# Side-chain substitutions in a minibinder against archaeal CheW

The target is the chemotaxis protein CheW, from Archaea.

Target sequence: MAEITPGVKAISDGELQLVVFKIGVEEFGVEIMKVQEIIRMTNITRIPQAPDYIRGIINLRGKIIVVINLNVVLGMETKEQDENTRIIVANIDDTVMGFVVDSVSEVIRLPQKSVEPAPAVIADKIGTEYVMGVGNLDNRLLILLNLNKILGAKELHSVRSISTDAAEEAATT

Starting binder sequence: SIRDMSFEEFMEIYGESANQALYLLQALQDERPMSQEEVDELLDALEAYKDEAEEKGISEEEAFKKVFEKFVNQ

Co-folded model of the target and the binder:
Amino acid sequence: MAEITPGVKAISDGELQLVVFKIGVEEFGVEIMKVQEIIRMTNITRIPQAPDYIRGIINLRGKIIVVINLNVVLGMETKEQDENTRIIVANIDDTVMGFVVDSVSEVIRLPQKSVEPAPAVIADKIGTEYVMGVGNLDNRLLILLNLNKILGAKELHSVRSISTDAAEEAATT
Amino acid sequence: SIRDMSFEEFMEIYGESANQALYLLQALQDERPMSQEEVDELLDALEAYKDEAEEKGISEEEAFKKVFEKFVNQ
Repeated sequence: MAEITPGVKAISDGELQLVVFKIGVEEFGVEIMKVQEIIRMTNITRIPQAPDYIRGIINLRGKIIVVINLNVVLGMETKEQDENTRIIVANIDDTVMGFVVDSVSEVIRLPQKSVEPAPAVIADKIGTEYVMGVGNLDNRLLILLNLNKILGAKELHSVRSISTDAAEEAATT
Repeated sequence: SIRDMSFEEFMEIYGESANQALYLLQALQDERPMSQEEVDELLDALEAYKDEAEEKGISEEEAFKKVFEKFVNQ
């Protein structure tokens, strides 16, 4: 019997609503409920000594947001930044952060029943903890990510610490 | 269909959502496929309308309404 996969059970009404984006040649989906906005790549302030997965920080209308190299977290190649490069601004456990992606192509509905367990080759490559499953989108494989699990507890703590320090520095000017 | 929906009707459904702009993109794509260029144009408009509101001294809702009308009525 096809049980609802973990993570998918949090989606009501039998459909997933997904923002579809690319990193390299792979397509990914994340739940629209986690995404606040999608912005163009902008000037990102580097943070000296930060881990490789942290791209830096941006100021979005007065709010300091830590920006993550999603390809680094996933262990994937990316293309060079260009006019299609976007930042997906999402709320992760009450922390707003940005994720750099190569492009955003769609916001779609996907029936929950069409979600299958990730094939072993994908699960081994990316990690089962990040992947909710896979969907078929017009003969394309869509890898469904759980953004709440992209960063572990210590990584999320580091992001929050950076956000606090950067906001305090901005406030002293 | 989004084409048959007034702005006021859209806002009754999505106006409380922090990401109402993304639901506009979804609703337009539900109607017909959009090219990557069309998606990027809408995303740019959805990024910009709050800044436009401040520059022109209009409410954010008025600025969003202009985006809605531009893309829904085309």

All structures and outcomes below are predictions of a structural model, plausible but not verified by measurement.

## 1. Lys50 and Asp51

The first round combines K50D with D51R and is predicted to diminish binding. Binder Lys50 lies against target Arg61 despite their shared charge, whereas the shorter Asp50 only grazes it. Asp51 also brushes Arg61, but its arginine replacement finds no lasting partner. Reversing these charges thus forms no salt bridge and reduces contact, so the starting design remains the parent.

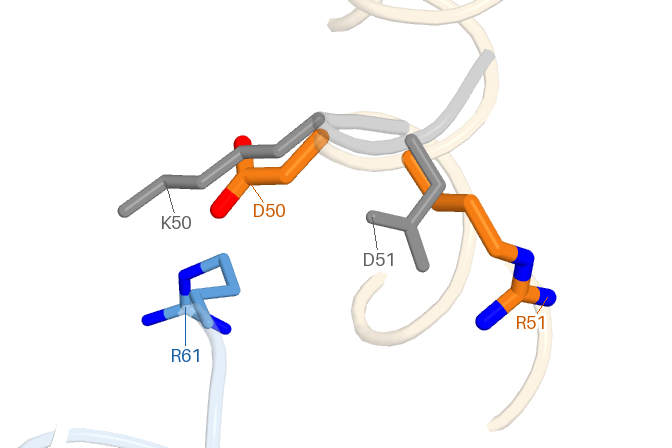
K50D and D51R beside target Arg61, with old side chains in gray, new ones in orange and target residues in blue. These views use one predicted model apiece and draw its polar contacts as dashes; the text counts only contacts that most of the models share.

## 2. Ala18 and Asp30

Together, A18P and D30E are expected to help. Binder Glu30 keeps the aspartate's salt bridge to target Arg109 and, being longer, also rests against that arginine, while binder Gln26 loses contact with it. Pro18, like the alanine, only skims target Gln36, although proline may stiffen this binder loop. Either substitution could be responsible, and both pass into the new parent.

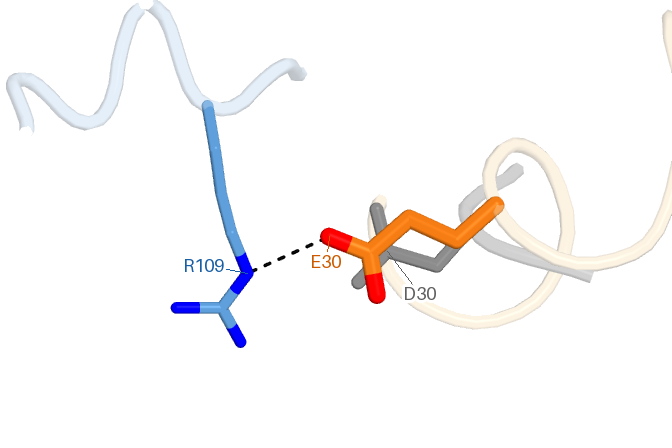
D30E next to target Arg109.

## 3. Ser17 and Glu60

Introducing S17Y and E60Y is predicted to boost binding. Neither original residue has a steady partner. In the binder's loop, Tyr17 now covers target Ala10 and Met33, nonpolar surfaces suited to an aromatic ring, while Tyr60 in helix 4 just reaches target Arg61.

Elsewhere, binder Gln26 regains target Arg109, and binder Lys50 and Asp51 form salt bridges with target Glu37 and Arg61, respectively. The gain cannot be assigned to one tyrosine, and both are carried forward.

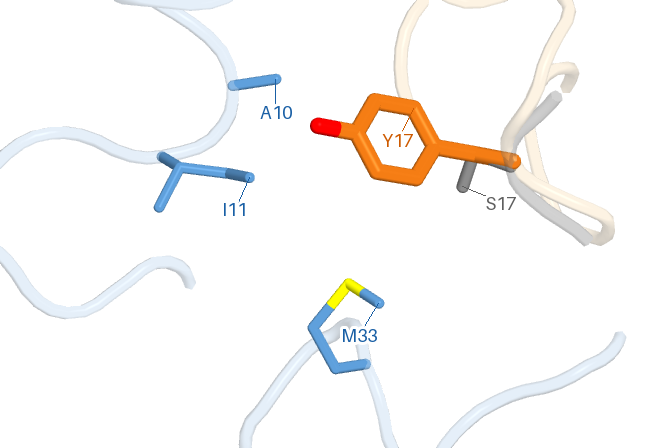
S17Y with target Ala10, Ile11 and Met33, the old binder superimposed on the new pose.

## 4. Leu25 and Gln26

L25A and Q26N, both in helix 2, are expected to hurt. Binder Ala25 still meets target Val107, with a smaller side chain. Asn26 hydrogen-bonds to target Gln17, Arg109 and the Ile108 backbone, but lacks the glutamine's close fit against Val107 and Arg109.

The binder shifts, gaining some contacts while its Tyr17 leaves target Met33. Poorer coverage of Val107 may outweigh the new interactions, and the parent is retained.

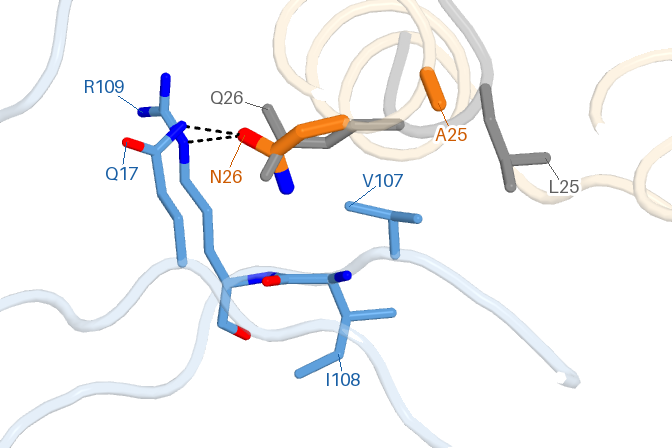
Q26N and L25A among target Gln17, Val107, Ile108 and Arg109.

## 5. Glu16 and Glu47

With E16K and E47Q, predicted binding is essentially unchanged. Binder position 16 makes no steady target contact with either charge. In helix 3, Gln47 reproduces the glutamate's contact with target Ile39 and its hydrogen bond to the Arg40 backbone. An amide can evidently stand in for the carboxylate in this setting, but neither substitution is adopted.

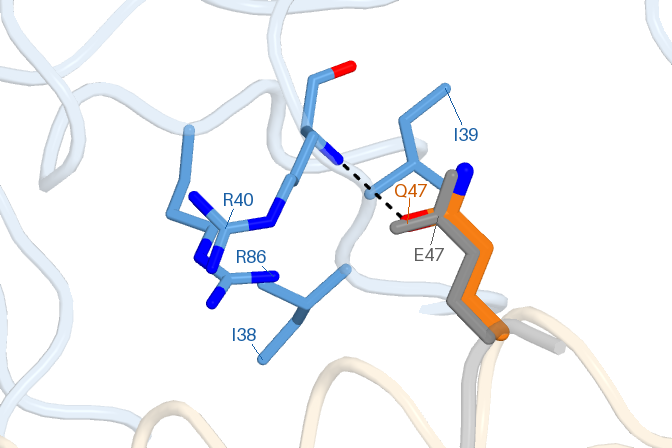
E47Q near target Ile38, Ile39, Arg40 and Arg86.

## 6. Glu30 and Glu54

The pair E30D and E54N is expected neither to help nor to hurt. Restoring binder Asp30 preserves the salt bridge to target Arg109, suggesting that either acid serves here. Asn54 in helix 3 retains only marginal contact with target Arg61, against which the glutamate rests, at no apparent cost. The parent stands.

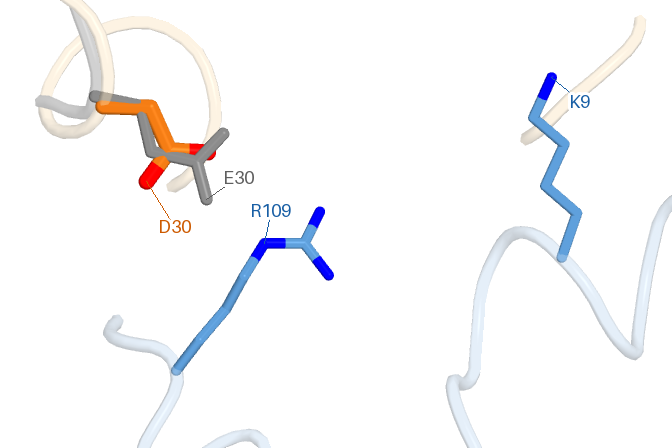
E30D with target Lys9 and Arg109.

## 7. Ala27 and Glu54

Little change in binding is predicted for A27G with E54D. Binder position 27 has no stable partner before or after, and the shorter Asp54 largely withdraws from target Arg61. Binder Tyr17 also loses target Met33, and binder Asp51 its salt bridge to Arg61, so these contacts appear dispensable in this variant. The parent is kept.

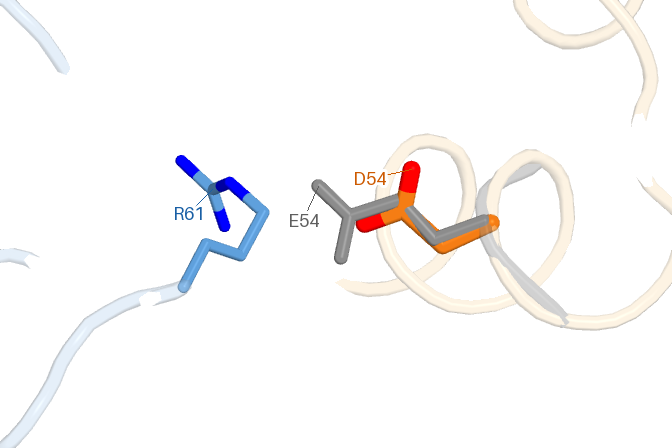
E54D beside target Arg61.

## 8. Tyr17 and Tyr23

Binding is predicted to diminish with Y17I and Y23W. Binder Ile17 keeps target Met33 but no longer reaches Ala10. In helix 2, Trp23 extends beyond the tyrosine's partner, target Ile32, to Ile11 and Gln17, while binder Gln26 loses its hydrogen bond to that same Gln17. The larger ring may crowd this polar interaction, although the loss at position 17 could also contribute. Both tyrosines stay.

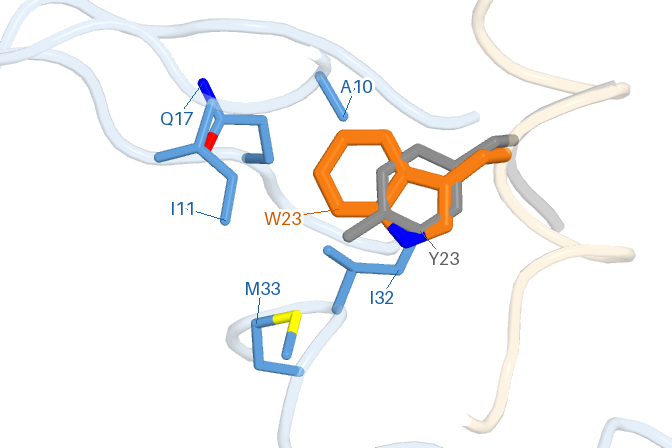
Y23W among target Ala10, Ile11, Gln17, Ile32 and Met33.

## 9. Gln29 and Lys50

This round pairs Q29H with K50H and is expected to hurt. From helix 2, binder Gln29 hydrogen-bonds to the backbone of target Ser105 and Val107, as an amide that both donates and accepts is well suited to do. His29 gives up those bonds for one to target Glu106.

His50 remains against target Arg61 but lacks the lysine's salt bridge to Glu37, and binder Asp51 loses its own bridge to Arg61. With losses at both sites, the cause is unresolved, and the parent is unchanged.

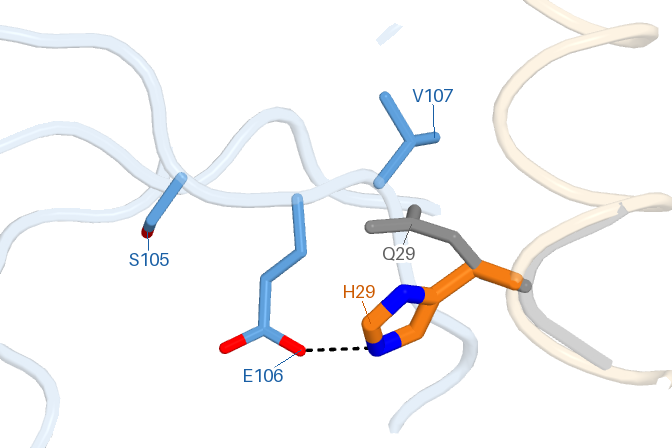
Q29H alongside target Ser105, Glu106 and Val107.

## 10. Asn19 and Glu54

N19T and E54Y leave predicted binding about where it was. In the binder's loop, Asn19 hydrogen-bonds to the backbone of target Ile32 and Val35, whereas Thr19 instead nestles against Ile32 and Met33. Binder Tyr17 also gains target Pro6, so nonpolar contact may offset the lost bonds. Tyr54 leans on target Arg61 as the glutamate does. Neither substitution is kept.

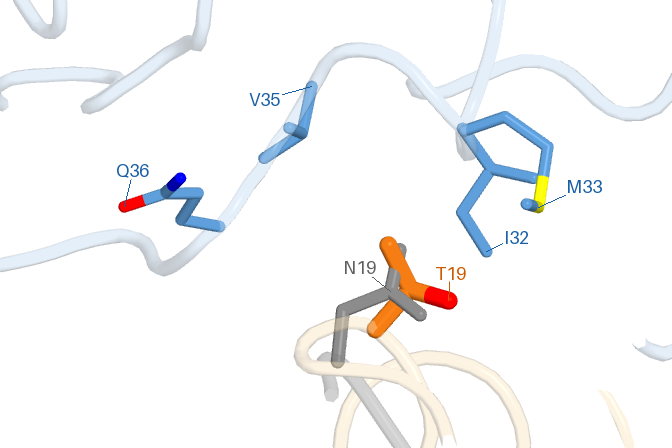
N19T near target Ile32, Met33, Val35 and Gln36.

## 11. Leu22 and Glu47

Combining L22M with E47K is predicted to diminish binding sharply. The model cannot place this variant reliably, so only the parent's contacts offer clues. There, binder Leu22 in helix 2 fits among target Ile32, Val35 and Ile38, and Glu47 accepts a hydrogen bond from the target Arg40 backbone. Flexible methionine may fill the hydrophobic site less well, and lysine cannot accept that bond and would bring positive charge near an arginine. The variant is discarded.

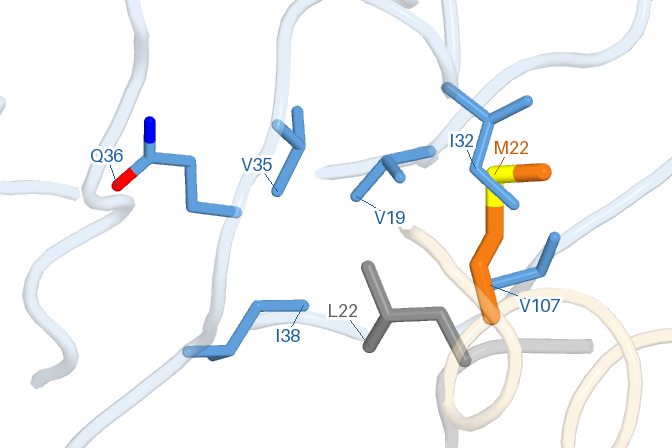
L22M, superimposed on the parent's pose, with target Val19, Ile32, Val35, Gln36, Ile38 and Val107.

## 12. Glu16 and Leu46

E16K returns alongside L46D, and the pair is expected to help. Binder position 16 still has no steady partner. Leu46 in helix 3 has none either, and its replacement, Asp46, lies near the like charge of target Glu37. Binder Asp44 gains closer contact with target Arg40, but the contacts do not readily explain the improvement. The neutral result with E16K in round 5 hints at a role for Asp46 without isolating it. Both substitutions enter the parent.

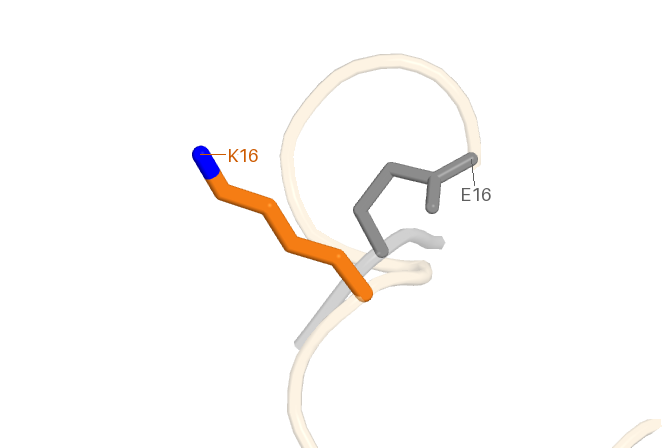
E16K, with no target residue near enough to be drawn.

## 13. Asn19 and Glu47

N19S together with E47Q is expected to hurt severely. The binder adopts a different pose, in which its Ser19 touches target Glu37 instead of bonding to the Ile32 and Val35 backbone. Gln47 loses target Ile39 and Arg40 altogether.

Since Gln47 is tolerated in round 5 and Thr19 in round 10, neither original residue seems indispensable. Serine may lack threonine's compensating nonpolar contact, or altering both anchors in this parent may be too much. Neither substitution is retained.

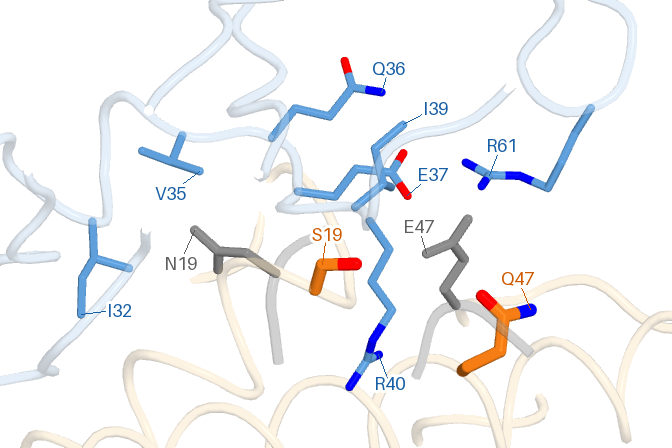
N19S and E47Q with target Ile32, Val35, Gln36, Glu37, Ile39, Arg40 and Arg61.

## 14. Gln29 and Asp51

The substitutions Q29A and D51E are predicted to diminish binding. Binder Ala29 cannot make the glutamine's hydrogen bonds to the target Ser105 and Val107 backbone, and nearby binder Gln26 loses its bond to the Ile108 backbone. Glu51 rests against target Arg61 without the aspartate's salt bridge. That bridge is also absent in the neutral round 7, so weaker attachment to the target strand is the likelier cause. The parent stays.

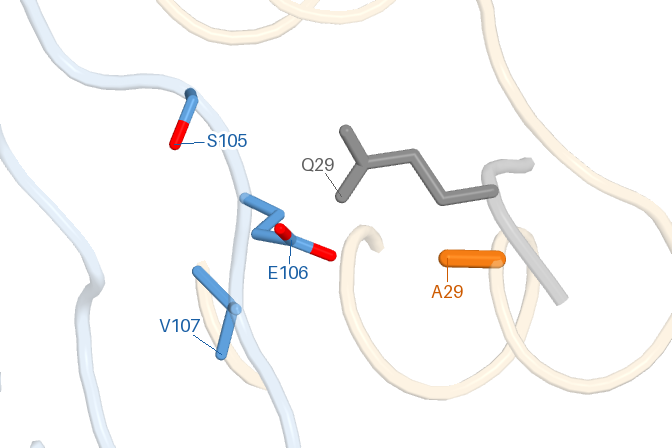
Q29A opposite target Ser105, Glu106 and Val107.

## 15. Leu25 and Lys50

L25V with K50D is expected to hurt. Binder Val25 still touches target Val107, but is shorter than leucine and less favorable in a helix. Asp50 keeps the lysine's contact with target Arg61 while bringing negative charge near Glu37. Binder Glu30 and Val39 also lose their snug contacts with target Arg109 and Ser105, respectively. Either substitution could account for the decline, and the parent is retained.

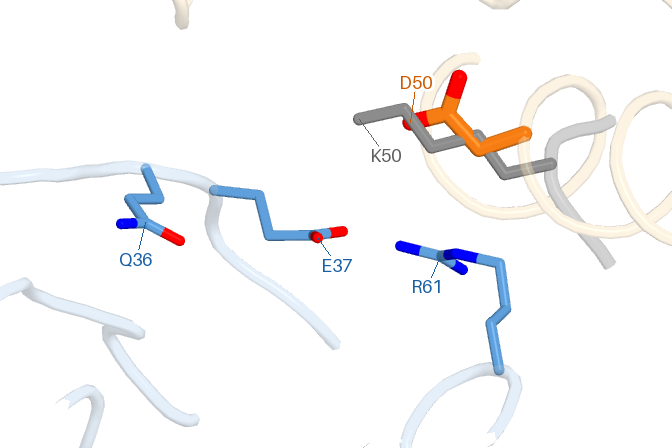
K50D near target Gln36, Glu37 and Arg61.

## The resulting design and what CheW favors

The best design comes from round 12 and carries E16K, S17Y, A18P, D30E, L46D and E60Y. Its interface is modelled with confidence, and it is predicted to bind far better than the starting design.

Final binder sequence: SIRDMSFEEFMEIYGKYPNQALYLLQALQEERPMSQEEVDELLDADEAYKDEAEEKGISYEEAFKKVFEKFVNQ

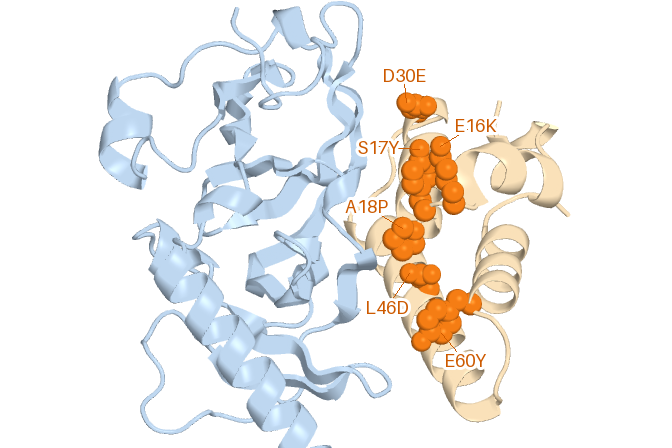
The final complex, with the target in pale blue, the binder in pale orange and side chains that differ from the start as orange spheres.

The predictions favor a binder that covers the hydrophobic surface formed by target Ile32, Val35, Ile38 and Val107, using leucines at binder positions 22, 25 and 43 and tyrosines at 17 and 23. Around this core, they favor side chains that hydrogen-bond to exposed target backbone: asparagine at 19, glutamine at 26, 29 and 36, and glutamate at 47. Acidic binder residues complement the target's arginines, with position 30 facing Arg109, position 40 facing Arg86, and position 44 facing Arg40 and Arg86. Binder position 54 tolerates varied side chains.

Because substitutions come in pairs, the cautions are inferences. The predictions argue against shortening binder Leu25 or Gln26, replacing Gln29 or Lys50, and combining Ile17 with Trp23. Most strongly, they disfavor changing Glu47 together with Leu22 or Asn19, pairings that undermine the modelled pose itself.